The target is a pentapeptide repeat-containing protein from Hyphomicrobiales; the sequence used here may be a single domain of it.

Target sequence: MNHRIQSRTHPTVNLRGAFIRHTDLSNADLRQADLSRVDASGAAFRNSDFQDALLSGTILRGADLTGARNLTAAQLAAAIIDEHTRLPNYIDRQTLTGKTGDTVGAGA

Starting antibody Fv, heavy chain then light chain: VH: QVQLVQSGAEVKKPGSSVKVSCKASGYTFSFYLINWVRQAPGQGLEWMGRIILINGNTDYNGKFKGRVTITADKSTSTAYMELSSLRSEDTAVYYCARLEFTYGRFEYWGQGTLVTVSS VL: DIVMTQTPLSLPVTPGEPASISCRSSKSLLSDMGVNLLYWYLQKPGQSPQLLIYQASNRASGVPDRFSGSGSGTDFTLKISRVEAEDVGVYYCAQLLELPYTFGGGTKVEIK

Computed backbone of the complex, before any changes:
Amino acid sequence: MNHRIQSRTHPTVNLRGAFIRHTDLSNADLRQADLSRVDASGAAFRNSDFQDALLSGTILRGADLTGARNLTAAQLAAAIIDEHTRLPNYIDRQTLTGKTGDTVGAGA
Amino acid sequence: QVQLVQSGAEVKKPGSSVKVSCKASGYTFSFYLINWVRQAPGQGLEWMGRIILINGNTDYNGKFKGRVTITADKSTSTAYMELSSLRSEDTAVYYCARLEFTYGRFEYWGQGTLVTVSS
Amino acid sequence: DIVMTQTPLSLPVTPGEPASISCRSSKSLLSDMGVNLLYWYLQKPGQSPQLLIYQASNRASGVPDRFSGSGSGTDFTLKISRVEAEDVGVYYCAQLLELPYTFGGGTKVEIK
Repeated sequence: MNHRIQSRTHPTVNLRGAFIRHTDLSNADLRQADLSRVDASGAAFRNSDFQDALLSGTILRGADLTGARNLTAAQLAAAIIDEHTRLPNYIDRQTLTGKTGDTVGAGA
Repeated sequence: QVQLVQSGAEVKKPGSSVKVSCKASGYTFSFYLINWVRQAPGQGLEWMGRIILINGNTDYNGKFKGRVTITADKSTSTAYMELSSLRSEDTAVYYCARLEFTYGRFEYWGQGTLVTVSS
Repeated sequence: DIVMTQTPLSLPVTPGEPASISCRSSKSLLSDMGVNLLYWYLQKPGQSPQLLIYQASNRASGVPDRFSGSGSGTDFTLKISRVEAEDVGVYYCAQLLELPYTFGGGTKVEIK
């Protein structure tokens, strides 16, 4: 019992501003990761856990998010995707584009 | 204080293998990538490959035709590069480096490991 | 593989005078985020490479403002406005746009 200190030290990946084009990050623990402003064009994130990850300005053109867990439409709306980005089954691409008309970072 | 500290110099015979270690400190090892770069005497820098410590995946420069194997031990925060089937032209200083970051972040390089391949 | 061509190979300089090093890539280094993934390193005698300039034009932390980088696409330049004795060594450009990462052949800067 205890223990708040252990939960407060949960590991976080910080790749802010990194260039990880075509990098295979499948099956990764990305909870609370800072992926903001990352160029992840063509990268793979199959089955990775995105709970509370930051995706503001993240480039995901052609990226593979198949089976990604705990990824939300709000996180993806902050990112840049295109028609080649593979999304997990529980995210409807139309929800992303319909939210702000036709200018959210989804492939229009 | 991020540090990458490498194992000591080695002298090897042609046809043998060498395994260079790179111990990281001052940051969370498993959250980043480690690259290996070599430099033959009097020559430039050559990227050999990397390990993605987040999930353990690797990428290699095809020039080495599978002679390079990059591994890591997360419990000791140590990456390893093994080069097999050594030739005299593999005589070089071998560096580990943490690359791939921007926006004012520092890159970090190990001190280098001289590997001499001689008959 | 992206080929990085660096000129000159050797650059003797008089202290206090400017120096300029050119780097050309075989492919544009401009990324989807609109930044050039071109990096300049200095390797002082007996030392590991150290980052001077990231993304073509940004000085790394602790690098004096006499160093500046410029250029875009395939043509890049490193300038030292007033060379000091501590600036001797071999300068390398590198691209981190795609694997394998590749380096220029180096420019040896010496005091004459």

Every structure and every outcome below is a computed prediction, and none of it has been tested in an assay. Residues are numbered sequentially along each chain.

### Variant 1: heavy-chain I52L, light-chain M33L

The reference here is the starting design. In it, heavy-chain I52 (CDR-H2) sits against target T23, while light-chain M33 (CDR-L1) packs against target F19, R37, D39 and I59. Both substitutions swap one nonpolar side chain for another.

Carrying I52L and M33L, the binder is predicted to form a far weaker interaction with the target than the reference does. The model doesn't settle on a placement, so there are no new contacts to read. The chemistry barely changes, so the cause stays open, and so does the question of which substitution is responsible. The reference is unchanged.

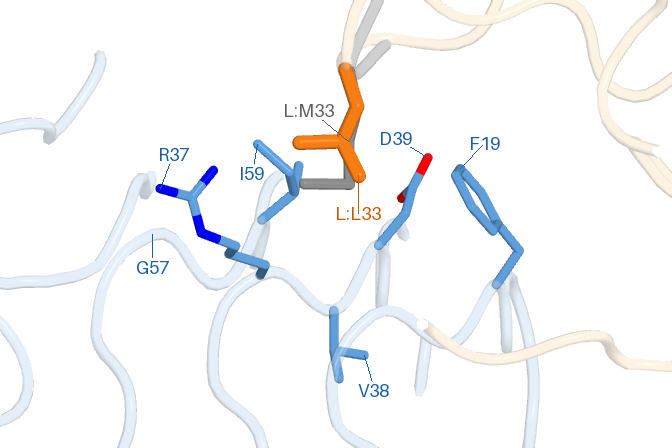
Close-up of light-chain M33L, with the old side chain in gray, the new one in orange and target residues F19, R37, V38, D39, G57 and I59 in blue. Each close-up shows one of several predicted models, with close polar atoms joined by dashes; the text counts only contacts that most of the models share.

### Variant 2: heavy-chain Y32D, N57K and R105G

Heavy-chain Y32 (CDR-H1) only grazes target N14, and R105 (CDR-H3) has no lasting contact. N57 (CDR-H2) does more: its side chain hydrogen-bonds to both the backbone and the side chain of target D24.

Under this variant, interaction with the target is predicted to be more or less unaffected. K57 still lies against D24, but without the hydrogen bonds. D32 and G105 touch nothing consistently. Heavy-chain F31 lets go of target P11 and T12, while I52 picks up D24. Lysine's positive charge beside an aspartate may make up for the lost hydrogen bonds. The reference stays.

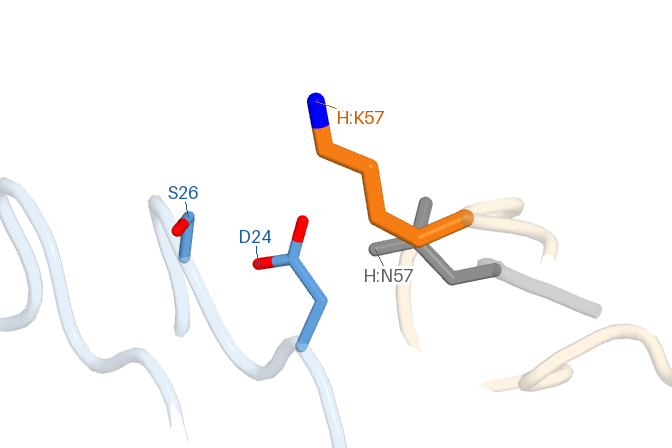
Close-up of heavy-chain N57K with target residues D24 and S26.

### Variant 3: heavy-chain F31Y, light-chain M33Q

Heavy-chain F31 (CDR-H1) packs on target P11, T12 and V13. Light-chain M33 covers target F19, R37, D39 and I59.

One would expect this variant to bind the target much more weakly than the reference. Y31 keeps T12 and V13 but loses P11. Q33 keeps only I59, and the neighbouring light-chain D32 loses its hydrogen bond to target S41. The bigger loss of contact is on the light-chain side, so M33Q looks like the likelier culprit, though the pair was only modelled together. The reference stays.

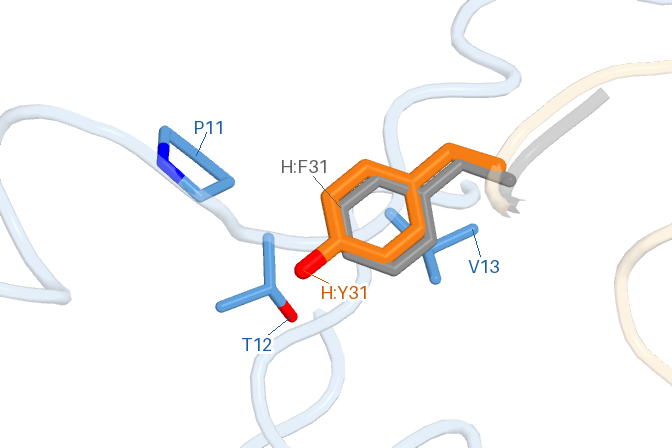
Close-up of heavy-chain F31Y with target residues P11, T12 and V13.

### Variant 4: heavy-chain F31S and I52L

This variant changes two neighbours at the interface: F31, on target P11, T12 and V13, and I52, on target T23.

Carrying F31S and I52L, the binder is predicted to interact far more weakly than the reference. Again the model gives no trustworthy placement for either new side chain. Serine is small and polar, so it probably can't replace the nonpolar surface that phenylalanine offers, but I52L may contribute too. The reference stays.

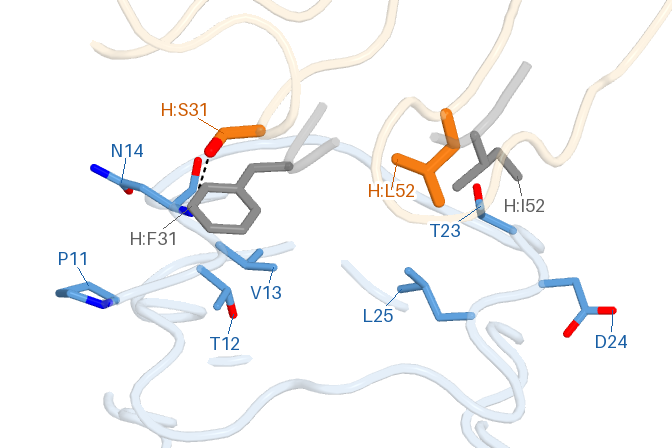
Close-up of heavy-chain F31S and I52L with target residues P11, T12, V13, N14, T23, D24 and L25.

### Variant 5: heavy-chain I52M and N57K

I52 rests on target T23, and N57 holds target D24 through its side-chain hydrogen bonds.

Under this variant, interaction with the target is predicted to be strongly disfavoured. M52 moves its contact from T23 to target L25, and K57 packs on D24 without the hydrogen bonds. N57K came through variant 2 with little change, so suspicion leans towards I52M. That is only a lean, because the accompanying substitutions differ, and the contacts themselves don't explain so large a drop. The reference stays.

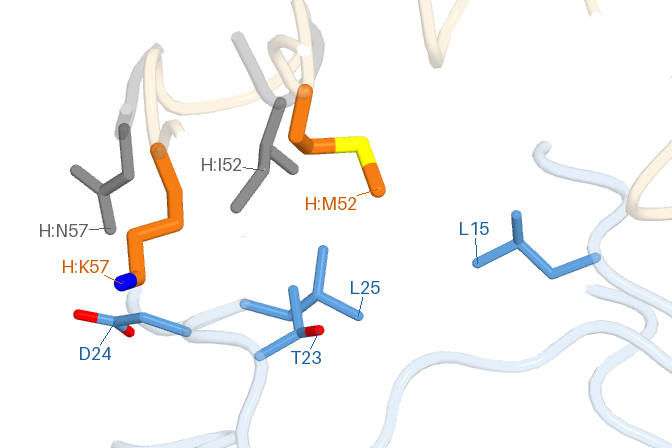
Close-up of heavy-chain I52M and N57K with target residues L15, T23, D24 and L25.

### Variant 6: heavy-chain R50D and F101L

R50 (CDR-H2) hydrogen-bonds to target T23. F101 (CDR-H3) packs on target L15 and A18.

One would expect this variant to bind the target more weakly than the reference. D50 has no steady contact. L101 packs on L15 and I20, and its backbone hydrogen-bonds to the backbone of target F19. The whole binder also shifts: I52 and N57 now pack on D24, while F31 loses T12 and I54 loses L25. Replacing a long, positive side chain with a short, negative one probably costs the R50 contact, but with the pose moving, the blame can't be divided. The reference stays.

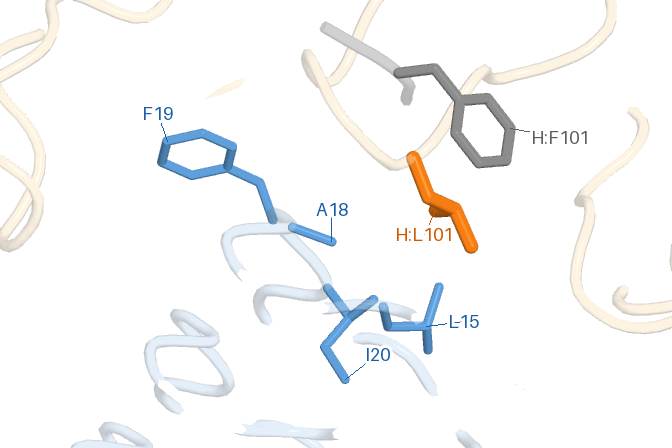
Close-up of heavy-chain F101L, with the old binder laid onto the new pose, and target residues L15, A18, F19 and I20.

### Variant 7: heavy-chain N55Y, light-chain Q55Y

Two different residues share the number 55. Heavy-chain N55 (CDR-H2) uses its side chain to hydrogen-bond to the backbone of target D24 and S26, and it packs on target L25. Light-chain Q55 (CDR-L2) makes only marginal contact with target F19.

Carrying both tyrosines, the binder is predicted to form a much weaker interaction than the reference. The model finds no reliable placement. Tyrosine is far bulkier than asparagine, so it may not fit where heavy-chain N55 sits, although the light-chain change isn't ruled out. The reference stays.

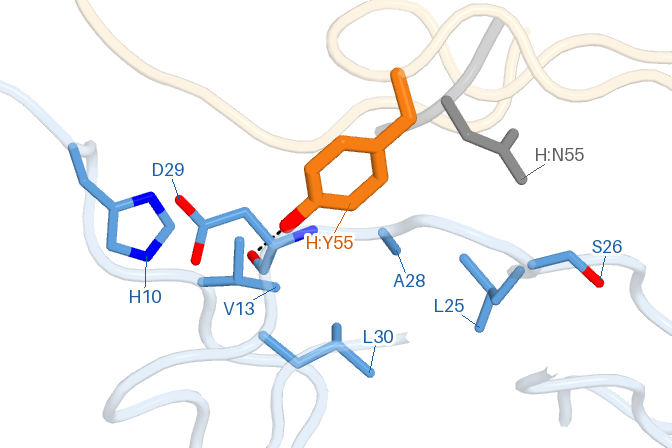
Close-up of heavy-chain N55Y with target residues H10, V13, L25, S26, A28, D29 and L30.

### Variant 8: heavy-chain N55L and F101Y

N55 is the same hydrogen-bonding residue as in variant 7, and F101 packs on target L15 and A18.

Under this variant, interaction with the target is predicted to be heavily disfavoured, once more with no dependable pose. A leucine side chain can't hydrogen-bond, so the links to the D24 and S26 backbone would have to go. F101Y adds a polar group to a side chain that faces nonpolar residues, and it may share the blame. The reference stays.

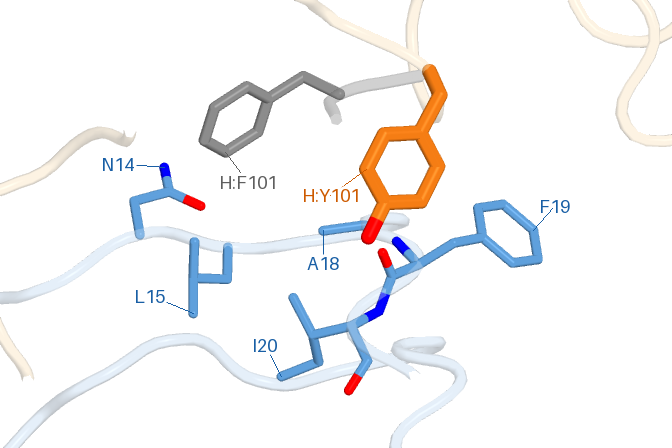
Close-up of heavy-chain F101Y, with the variant laid onto the earlier design's pose, and target residues N14, L15, A18, F19 and I20.

### Variant 9: light-chain L97Y and E98D

Both positions are in CDR-L3. L97 packs on target R21, and E98 has no steady contact.

One would expect this variant to bind the target more tightly than the reference. Y97 still packs on R21 and adds hydrogen bonds to it from both its backbone and its side chain. D98 forms a salt bridge with the same arginine. Opposite charges plausibly help here, but the two substitutions share the credit. This variant becomes the new reference.

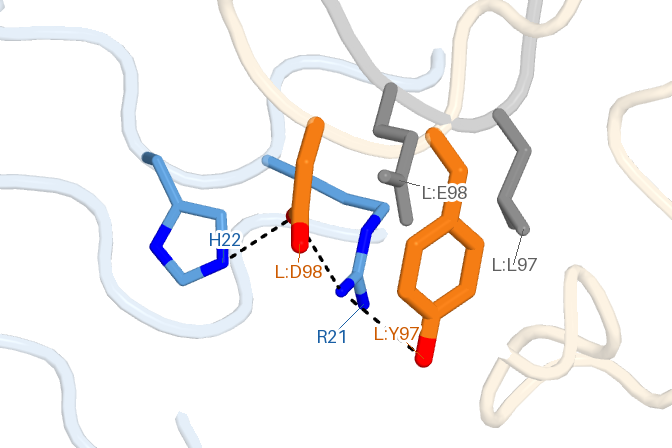
Close-up of light-chain L97Y and E98D with target residues R21 and H22.

### Variant 10: heavy-chain F31Y and T102F

F31 still covers target P11, T12 and V13. T102 (CDR-H3) hydrogen-bonds through its side chain to the backbone of target G17 and A18, and it packs on G17.

Carrying F31Y and T102F, the binder is predicted to interact about as well as the reference. Y31 keeps only V13, and F102 trades the hydrogen bonds for packing on L15 and A18. Heavy-chain I52 and N57 gain packing on D24, F101 gains a backbone-to-backbone hydrogen bond with F19, and light-chain M33 loses D39. Gains and losses seem to cancel. The reference stays.

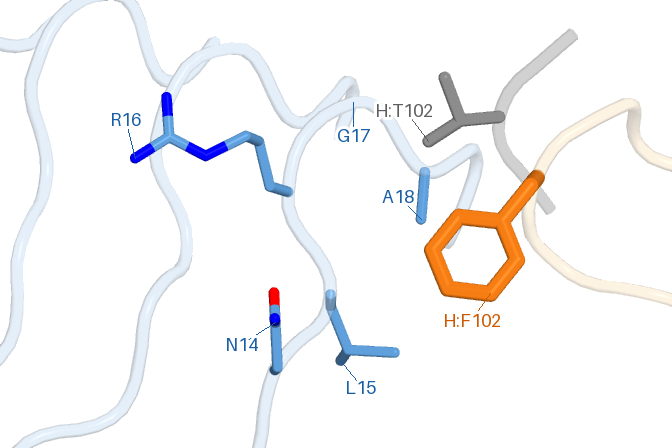
Close-up of heavy-chain T102F with target residues N14, L15, R16, G17 and A18.

### Variant 11: heavy-chain I52P, light-chain Y97R

I52 packs on target T23. Y97 packs on target R21 and hydrogen-bonds to it from both backbone and side chain.

Under this variant, interaction with the target is predicted to be disfavoured. P52 only brushes T23 and D24. R97 keeps the backbone hydrogen bond and the packing, but now holds a positive charge close to R21, which is also positive. That repulsion is a reasonable suspect, alongside the weakened contact at 52. The reference stays.

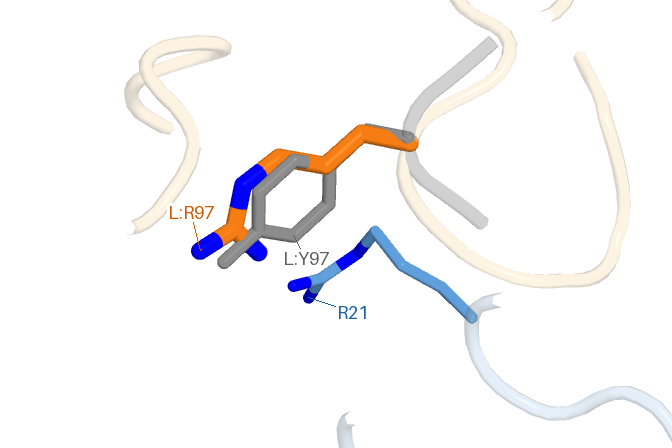
Close-up of light-chain Y97R with target residue R21.

### Variant 12: heavy-chain I54L and F106M, light-chain M33K

Heavy-chain I54 (CDR-H2) packs on target L25, and F106 (CDR-H3) has no steady contact. Light-chain M33 packs on target F19, R37, D39 and I59.

One would expect this variant to bind the target more tightly than the reference. K33 still packs on F19, D39 and I59, and its side chain now hydrogen-bonds to the backbone of G17 and R37. L54 makes only slight contact with L25 and A28, and M106 makes none. Elsewhere, heavy-chain R50 gains a hydrogen bond to the H22 backbone. Lysine probably works because it pairs a long nonpolar stem with a polar end, though the three changes weren't separated. This variant is the new reference.

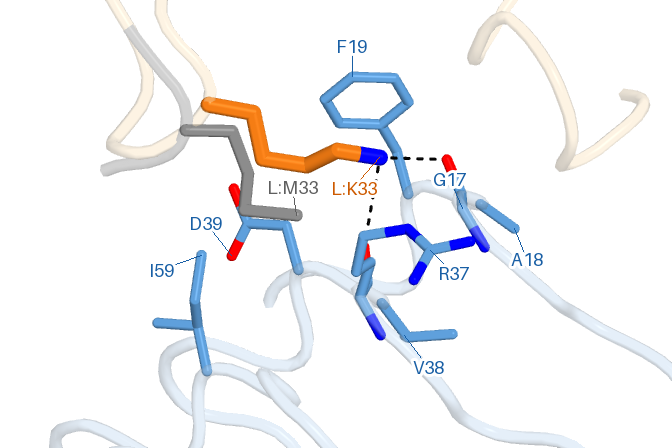
Close-up of light-chain M33K with target residues G17, A18, F19, R37, V38, D39 and I59.

### Variant 13: heavy-chain I52L, light-chain N36D

I52 now packs on target T23 and D24. Light-chain N36 (CDR-L1) makes no steady contact.

Carrying I52L and N36D, the binder is predicted to form a stronger interaction than the reference. L52 packs on target L25, a nonpolar match, while D36 still touches nothing. Heavy-chain F29 gains target H10, and light-chain D32 packs on R61, but Y97 loses its side-chain hydrogen bond to R21. I52L also appeared in variants 1 and 4, so its effect seems to depend on what surrounds it. This variant becomes the reference.

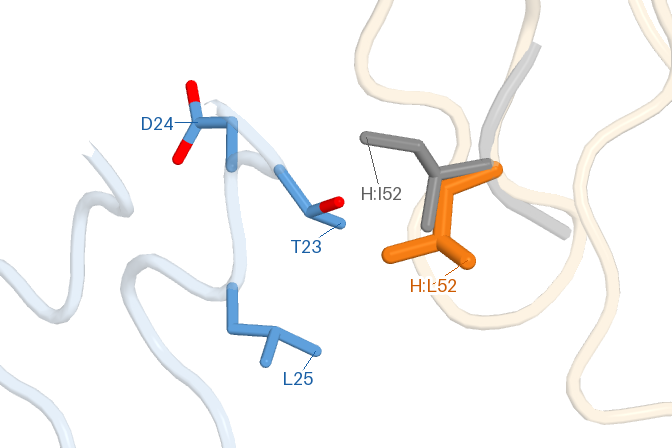
Close-up of heavy-chain I52L with target residues T23, D24 and L25.

### Variant 14: heavy-chain Y103M, light-chain V35F

Heavy-chain Y103 (CDR-H3) touches target F19 only lightly, and light-chain V35 (CDR-L1) packs on the same F19.

Under this variant, interaction with the target is predicted to be disfavoured. Both new side chains keep the contacts of the old ones, and the one listed loss is heavy-chain L54's packing on H10. That explains little. The extra bulk of phenylalanine at 35 may be awkward, but this is a guess. The reference stays.

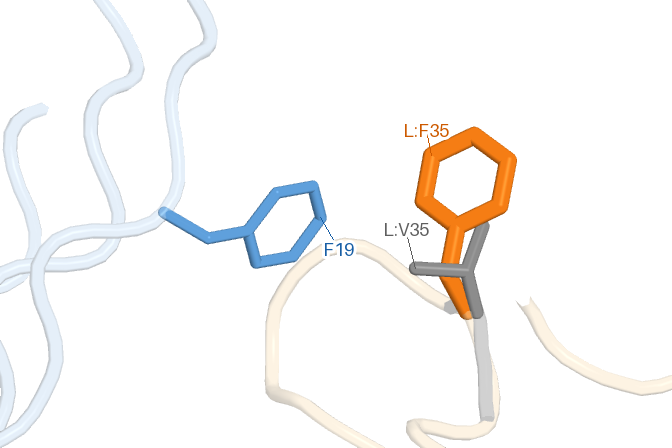
Close-up of light-chain V35F with target residue F19.

### Variant 15: heavy-chain F29W and Y103T, light-chain D32Y

Heavy-chain F29 (CDR-H1) packs on target H10 and P11, and Y103 grazes F19. Light-chain D32 packs on target I59 and R61 and forms a salt bridge with R61.

One would expect this variant to bind the target more weakly than the reference. W29 loses its steady contacts, and T103 still only grazes F19. Y32 packs on I59, R61 and I80, but has no charge with which to pair with R61. Losing that salt bridge is a likely cost, on top of the losses at 29. The reference stays.

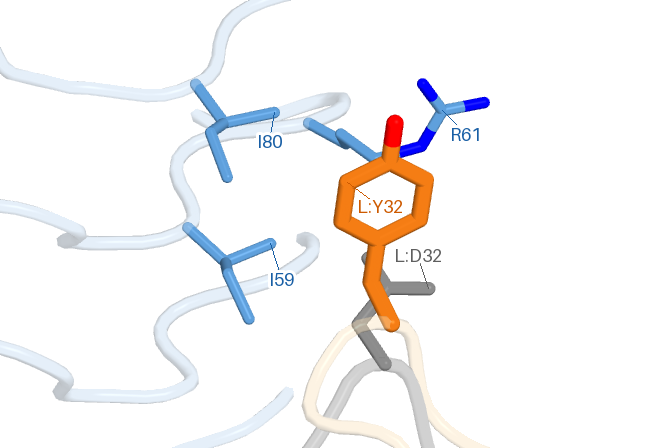
Close-up of light-chain D32Y with target residues I59, R61 and I80.

### Variant 16: heavy-chain L52T and L54F, light-chain Y97K

Heavy-chain L52 packs on target L25 and L54 on H10. Light-chain Y97 packs on R21 and hydrogen-bonds to it through its backbone.

Carrying these three substitutions, the binder is predicted to interact more weakly than the reference. T52 makes only faint contact with T23, D24 and L25, and F54 moves from H10 to A28. K97 keeps the packing and the backbone hydrogen bond, but puts like charge beside R21, as R97 did in variant 11. Repulsion there is plausible, though not isolated. The reference stays.

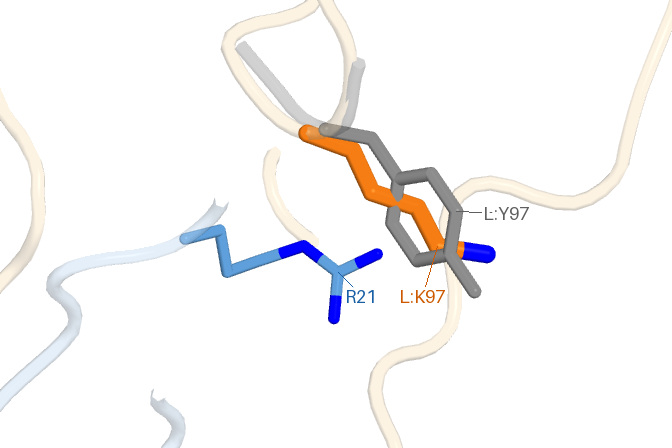
Close-up of light-chain Y97K with target residue R21.

### Variant 17: heavy-chain L53A, light-chain D32S and Y97L

Heavy-chain L53 (CDR-H2) has no steady contact. Light-chain D32 holds target R61 by its salt bridge and also packs on I59, while Y97 sits on R21.

Under this variant, interaction with the target is predicted to be disfavoured. S32 keeps I59 but loses R61. L97 retains both the packing and the backbone hydrogen bond to R21. Heavy-chain F29 and L54 also lose their contacts with H10. Serine carries no charge, so the missing salt bridge is again a fair suspect. The reference stays.

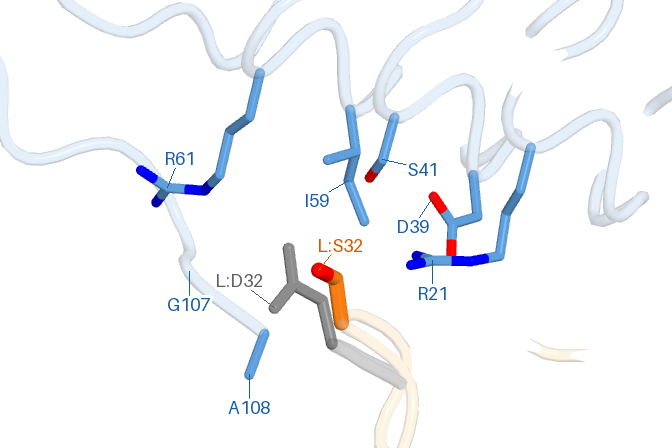
Close-up of light-chain D32S with target residues R21, D39, S41, I59, R61, G107 and A108.

### Variant 18: heavy-chain L52F, light-chain L99M

Heavy-chain L52 packs on target L25, and light-chain L99 (CDR-L3) packs on target H22.

One would expect this variant to bind the target far more weakly than the reference. Yet F52 packs on both T23 and L25, and M99 stays on H22. The only listed loss is heavy-chain F31's contact with L15. Phenylalanine's size may crowd this spot, but the contacts don't account for so large a drop. The reference stays.

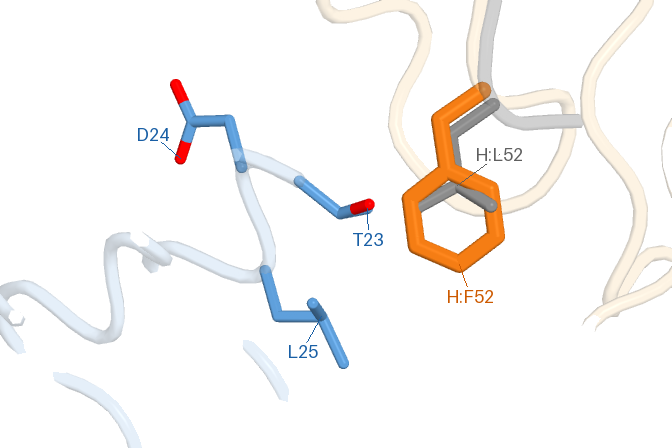
Close-up of heavy-chain L52F with target residues T23, D24 and L25.

### Where the design ends up

The best design overall is variant 13, predicted to bind far better than the starting antibody. It carries heavy-chain I52L, I54L and F106M, and light-chain M33K, N36D, L97Y and E98D.

Final antibody Fv, heavy chain then light chain: VH: QVQLVQSGAEVKKPGSSVKVSCKASGYTFSFYLINWVRQAPGQGLEWMGRILLLNGNTDYNGKFKGRVTITADKSTSTAYMELSSLRSEDTAVYYCARLEFTYGRMEYWGQGTLVTVSS VL: DIVMTQTPLSLPVTPGEPASISCRSSKSLLSDKGVDLLYWYLQKPGQSPQLLIYQASNRASGVPDRFSGSGSGTDFTLKISRVEAEDVGVYYCAQLYDLPYTFGGGTKVEIK

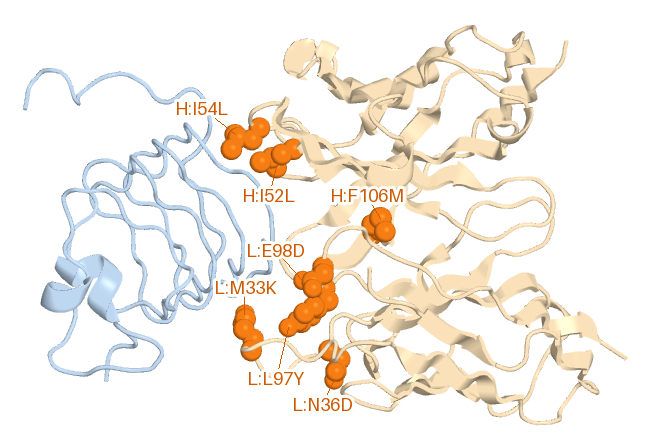
The whole final complex, with the target in pale blue, the binder in pale orange and the side chains that differ from the start as orange spheres.

### What this target wants from a binder

On the heavy chain, the predictions favor nonpolar side chains at 29, 31, 52 and 101, facing target residues such as H10, V13, L15 and L25. Position 31 tolerates tyrosine in one combination, while serine appears only in a variant that fares far worse. Position 52 is touchy: leucine helps only in the later background, and methionine, proline, threonine and phenylalanine all appear in losing combinations. Asparagine is favored at 55, where the tyrosine and leucine variants both collapse. At 57, asparagine bonds well to D24, but lysine may be tolerable.

On the light chain, the target's arginines call for negative charge: D98 for R21 and D32 for R61. Both replacements tried at 32 lose the salt bridge, and both variants fare worse. Position 33 appears to suit a long side chain with a polar end, such as lysine. Tyrosine is the favored choice at 97, and arginine or lysine is best avoided there, beside R21. Nonpolar residues at 35, 37 and 99 complete the modelled contact with F19 and H22.

Most of these substitutions were modelled in groups, so treat each single-position lesson as a lead worth testing alone.